A binder that lies across a beta sheet has to fit a broad surface of mixed chemistry, covering nonpolar side chains without leaving their polar neighbours cut off from both water and partners. On the antibiotic biosynthesis monooxygenase from Geodermatophilaceae, the site presented valines and leucines among threonines and charged residues, with loops along its edges.

The target sequence was: PTATPTATPTATPTATPTAAAEPVTVTAARVVRPERRGAFERWAEEILAVAAAFPGNLGATLLHPGEGSSEYHLVYRFADEASLAAWEASPQRRSALEQLRGMVDEERFVRVAGLDSFSPVRRSRARAGG

The starting design, a helical minibinder of 89 residues, was: NLFETFEEAKKDFEEYGKSIIEKVKKISPGEVGKFSKYLSKFLSILEEYLREYEENKENITKEDVREFKELVEKYLVMFVARYLELKSQ

Structure prediction before any mutation:
């Protein structure tokens, strides 16, 4: 990348608005204790609002579990890996996560860059991030 | 058994996908067909995956379950990401 190819006169950052920018999306899957669902949903509304205001956030939503499930997904989209990393390291996120204590039994995170992969099944040995 | 866990994960994915399509209907009804095709494509891939495991139910491991759930979650993330992109327009 270069310092130059800014596509518009309005951008003050050194980064260019090129096709090289690659949004990244993350889900945080959390299995919530049944008696804590209300508290969890209120917490989720708060962290989604904080995330939506964070630089580089392109959207966020909560997926509620279906019948017989206690698994929620908080899904965040960020403009690039750097913005996501800044969010993940932020005191705002850390502060919100401290309030989560005692509500969940299990959590998993999945990260996907880009939007256009409908690739077939992953190789069985592809799990490195465990 | 562990194969039932695969079926449950696929069912949960379908329910999440339908929930997203309901959100699409509210903000951009003309996009519903496209999202329905995405969901159908993902489900078809997951069904093919299930068929391969169904042939070897007794050899399914906890790692296989984890890997399948991660695949399902990646498809969910991709599906939701397209919704968030639509919503931001």

All structures and binding outcomes here were predicted by computation, and none was measured in an experiment. Each trial made one or more replacements in the current lead, the best binder up to that point.

Trial 1 made the replacement M78I in the binder's third helix, where methionine lay against target V112 and F118. Predicted affinity was about the same, and the starting design remained the current lead. Isoleucine kept F118 but lost V112, suggesting that this second contact was dispensable.

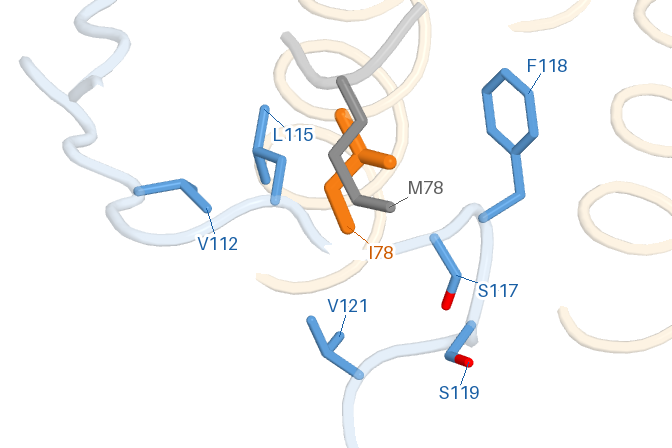
M78I near target V112 and F118, with the old side chain in gray, the new one in orange and target residues in blue. Only one of the repeated predictions is pictured each time, with dashes for its possible hydrogen bonds; the discussion ignores those that don't recur across predictions.

In trial 2, R82N changed an arginine that rested on target L115 and hydrogen-bonded to its backbone. The variant scored level with the current lead and was not kept. Asparagine instead met target S117 and F118, bonding to the F118 backbone, so one attachment to this loop may have substituted for another.

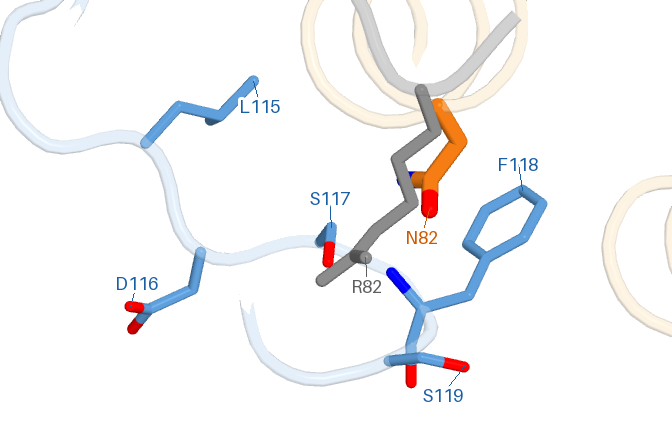
R82N beside the target loop from L115 to S119.

Trial 3 combined E15K+V80M+A81G. Binder E15 had grazed target G66 and E67, while V80 touched target V75 and A81 touched target T25. Predicted affinity was lower, and the set was dropped. Methionine reached target L63 as well as V75, glycine only brushed T25, and lysine stayed peripheral. Binder I20 also lost target L63. Disturbed packing was a plausible cause, but no single replacement could be blamed.

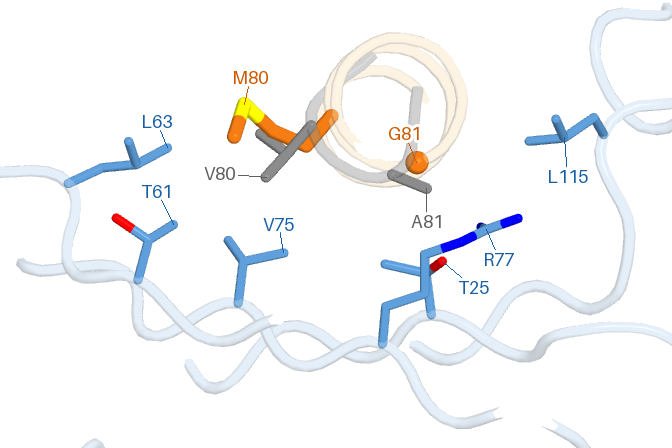
V80M+A81G with target T25, L63, V75 and R77.

Trial 4, R66Q+E70K+Y75W, involved the margins: binder R66 had no stable partner, E70 skimmed target V110, and Y75 skimmed target P120 and V121. The prediction hardly moved, leaving the current lead in place. Tryptophan settled against P120, the other two new residues made no lasting contact, and binder K41 lost target F118. Small gains and losses may have cancelled.

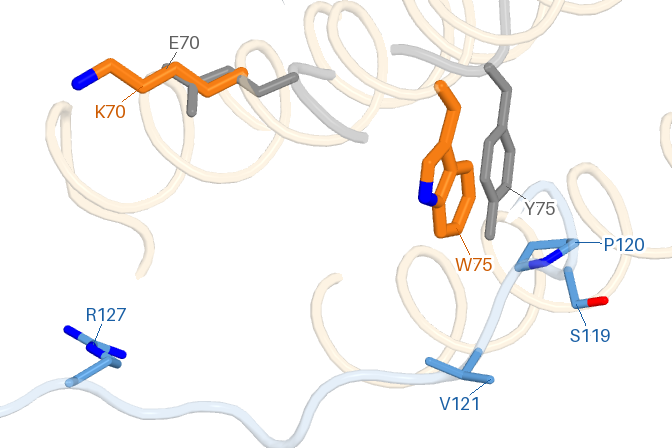
Y75W+E70K with target P120, V121 and R127.

Y16V, in trial 5, replaced a first-helix tyrosine that lay on target L63 and H73 and hydrogen-bonded to the backbone of target E71. It scored below the current lead and was discarded. Valine retained only L63, probably because it had neither the ring's reach nor its hydroxyl group.

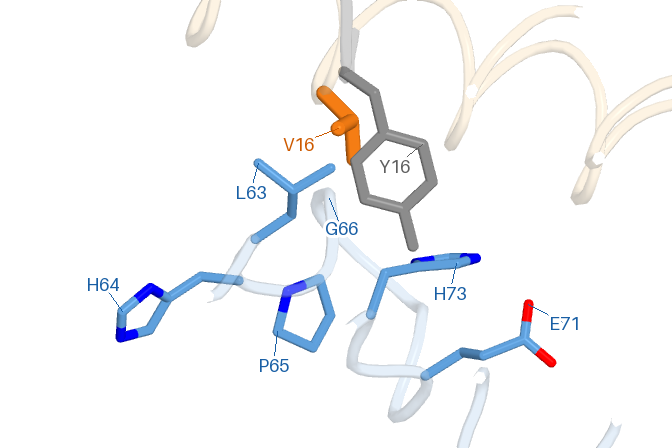
Y16V with target L63, H64, E71 and H73.

Trial 6 introduced I45V+Y49E+V77D. Binder I45 had lightly touched target F118 and P120, and Y49 had grazed target V121, whereas V77 sat among target T25, T27, V110 and V112. Predicted affinity was far lower, and the variant was rejected. It could not be placed reliably on the target, so no new contacts could be read. The cost of burying a charged aspartate among threonines and valines was a likely explanation, although the other replacements may have contributed.

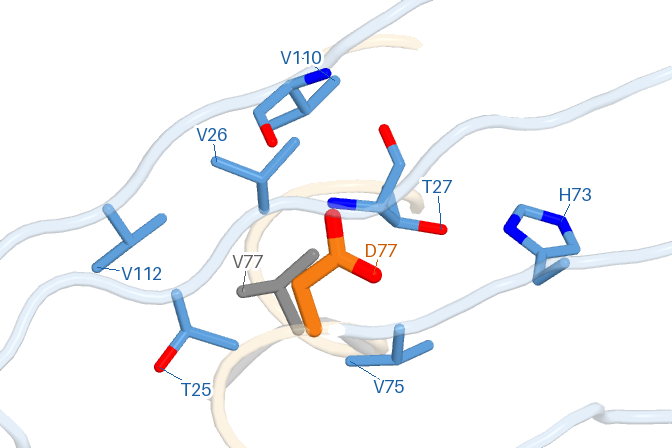
V77D, laid onto the earlier design's pose, among target T25, T27, V110 and V112.

With R82K, trial 7 returned to the arginine that held target L115. The result was essentially a tie, and arginine stayed. Lysine leaned on target F118 and lacked the backbone hydrogen bond. Together with the asparagine result, this suggested that position 82 tolerated several polar side chains.

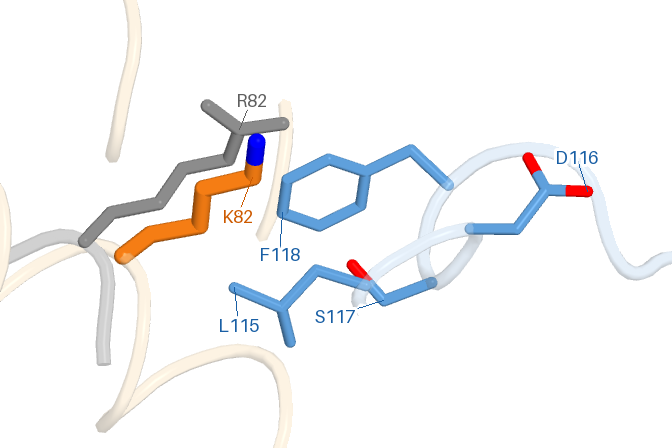
R82K next to target L115, D116, S117 and F118.

Trial 8 made Y49R+E70D+L71E. Binder L71 had rested against target V121, while Y49 and E70 only brushed target V121 and V110, respectively. The variant scored about even with the current lead and was not adopted. None of the new side chains held a steady contact, implying that the original ones contributed little or that shifts elsewhere compensated.

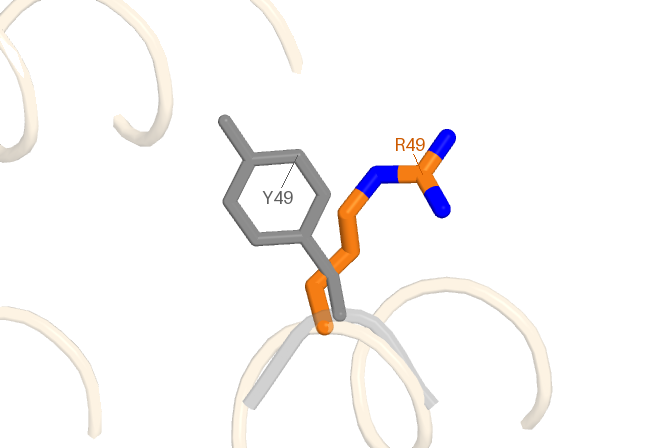
Y49R, with the old binder laid onto the new pose and no target residue near enough to draw.

In trial 9 the replacements were E15K+L84Y+E85Y. Binder E15 had been marginal, L84 covered target G59, A60, T61 and R77, and E85 touched target L115. This combination scored below the current lead and was set aside. Binder K15 hydrogen-bonded to the target backbone at H64 and P65, and Y84 did so at A60 and T61, but Y85 gave up L115. Binder Y16, I20 and A81 also lost contacts with the sheet. New hydrogen bonds must repay the loss of bonds to water, and these may have been insufficient to offset the lost packing.

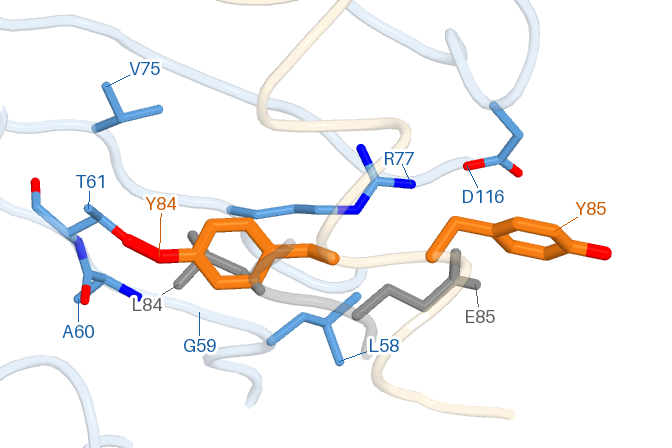
L84Y+E85Y with target G59, A60, T61, R77 and D116.

Trial 10 tested D12I+R66K+E67L. Binder D12 had just reached target S69, E67 had skimmed target S124 and R127, and R66 had no regular partner. Predicted affinity came out lower, so nothing was carried forward. None of the new residues engaged the target consistently, and the contacts did not explain the decline.

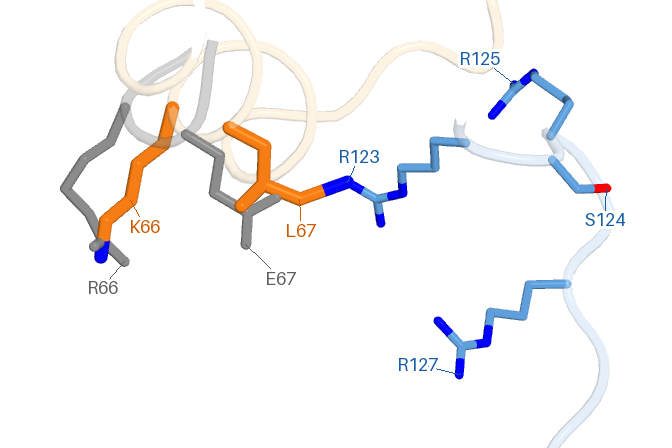
E67L+R66K near target R123, S124 and R127.

Trial 11 applied V77Y alone, at the valine surrounded by target T25, T27, V110 and V112. The design scored below the current lead and was dropped. Tyrosine hydrogen-bonded to target T27 and H73 and kept both valines, but lost T25. Its ring may have been too bulky for a place where the helix ran close to the sheet.

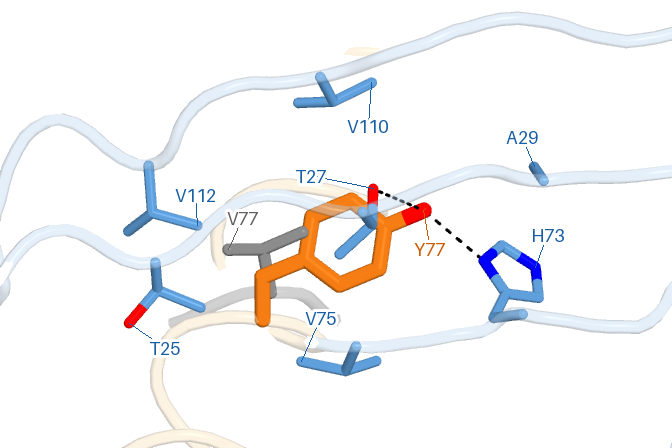
V77Y among target T25, T27, H73, V110 and V112.

Trial 12 applied L84W, at the leucine over target G59, A60, T61 and R77. Predicted affinity was higher, and this design became the current lead. Tryptophan kept all four partners and added target V75. Glycine and alanine leave the target's backbone relatively exposed, which probably suited a broad, flat ring. Elsewhere, binder K69 gained a salt bridge with target E71 while binder Y16 and I20 lost contacts, so the effect may not have been purely local.

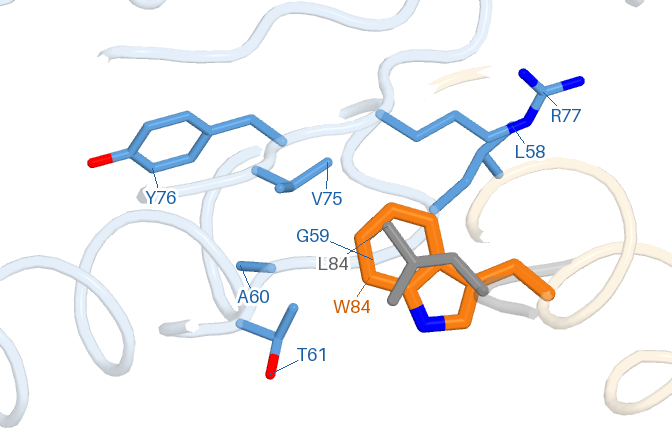
L84W over target G59, A60, T61, V75 and R77.

In trial 13, E73D shortened a glutamate that touched target T27, H73 and V110, lay near the like charge of E71, and formed a salt bridge with R108. Predicted affinity was little changed, and glutamate was retained. Aspartate preserved the salt bridge and an existing hydrogen bond to H73, suggesting that either length could deliver the acidic group.

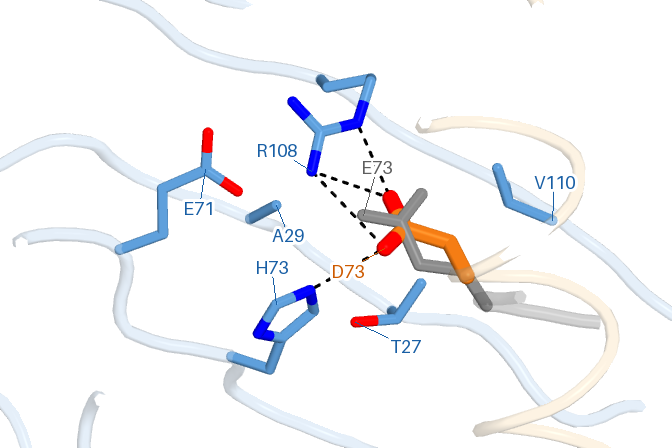
E73D with target T27, E71, H73, R108 and V110.

V77A followed in trial 14, at a valine that now contacted target T25, T27 and V112. It scored above the current lead and was carried forward alongside L84W. Alanine still touched T25 and V112, with no contacts gained. A smaller side chain may have let the helix sit more comfortably on the sheet, a reading consistent with the tyrosine and aspartate variants.

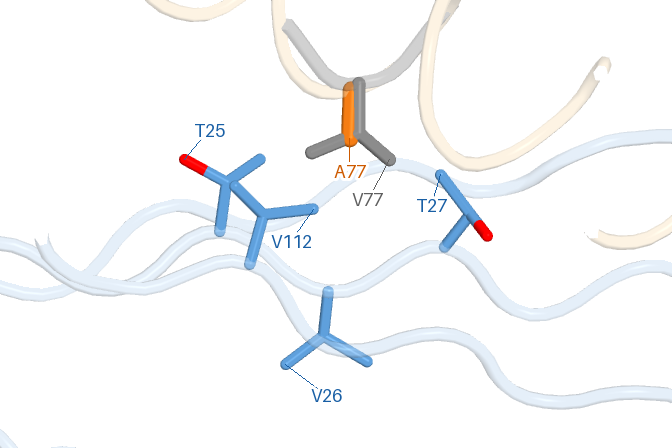
V77A facing target T25, T27 and V112.

Trial 15 brought together E15K+A81G+W84F. Binder E15 now had no steady partner, A81 touched target R77, and W84 covered target G59, A60, T61, V75 and R77. Predicted affinity was higher, and all three replacements entered the current lead. Phenylalanine kept the tryptophan's partners, while lysine and glycine made only glancing contacts. Binder E73 gained a backbone hydrogen bond with target T27, and binder E67 a salt bridge with target R123.

Smaller residues may have eased the helix into place, but none could be credited alone. E15K+A81G had also been part of the lower-scoring trial 3, so the accompanying residues evidently mattered.

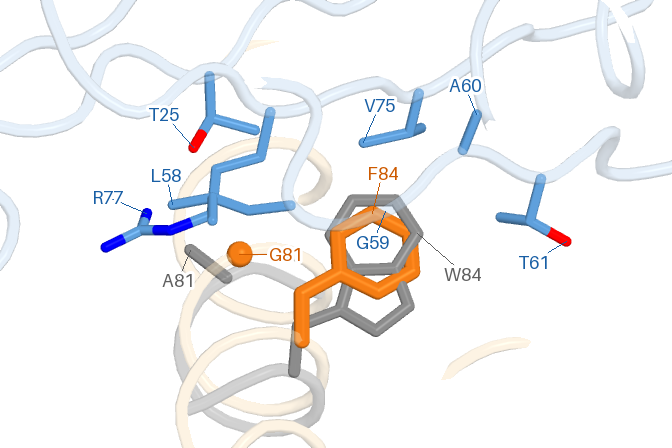
W84F+A81G with target T25, G59, A60, T61, V75 and R77.

Trial 16 made V80F, at a valine resting on target V75. It scored on a par with the current lead and was not kept. Phenylalanine added target T61 and L63, while the salt bridge from binder E67 to target R123 disappeared. The wider coverage may have been offset by that loss.

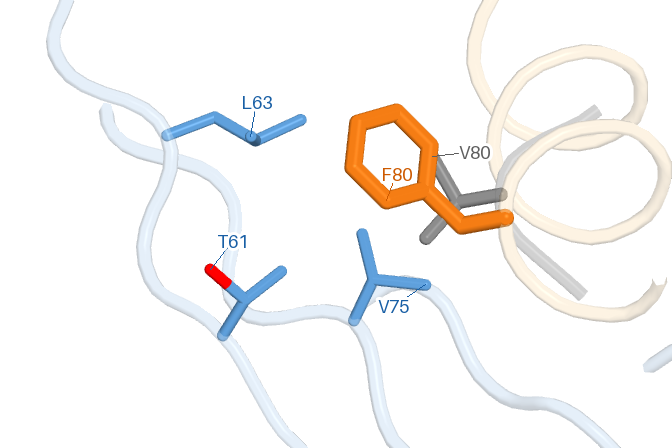
V80F with target T61, L63 and V75.

The best design overall was therefore the one from trial 15. It differed from the start by E15K+V77A+A81G+L84F, had far higher predicted affinity, and formed a confidently modelled interface.

Its sequence was: NLFETFEEAKKDFEKYGKSIIEKVKKISPGEVGKFSKYLSKFLSILEEYLREYEENKENITKEDVREFKELVEKYLAMFVGRYFELKSQ

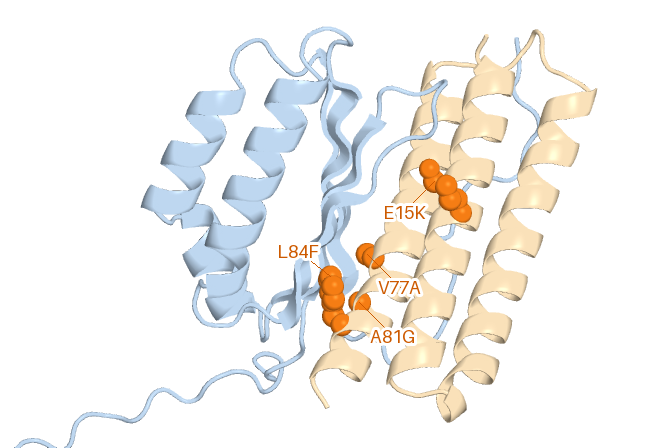
The whole final complex, with the target in pale blue, the binder in pale orange and side chains that differ from the start as orange spheres.

Taken together, the predictions favored a binder whose third helix lay along the target's sheet, with a small, nonpolar alanine at position 77 facing target T25 and V112, and phenylalanine or tryptophan at 84 over target G59 to T61. Either acidic residue at binder position 73 could pair with target R108. Binder L76 and V80 covered target L63, H73 and V75, while binder F42 and M78 met target F118. In the first helix, tyrosine at 16 was preferred to valine beside target L63.

The predictions argued against bulk at binder position 77 and, less certainly, against a negative charge there. Methionine at 80 and tyrosines at 84 and 85 appeared only in lower-scoring combinations, so their individual effects stayed unresolved. Positions 78 and 82 tolerated the replacements tried, and added hydrogen bonds or wider coverage did not by themselves ensure higher predicted affinity.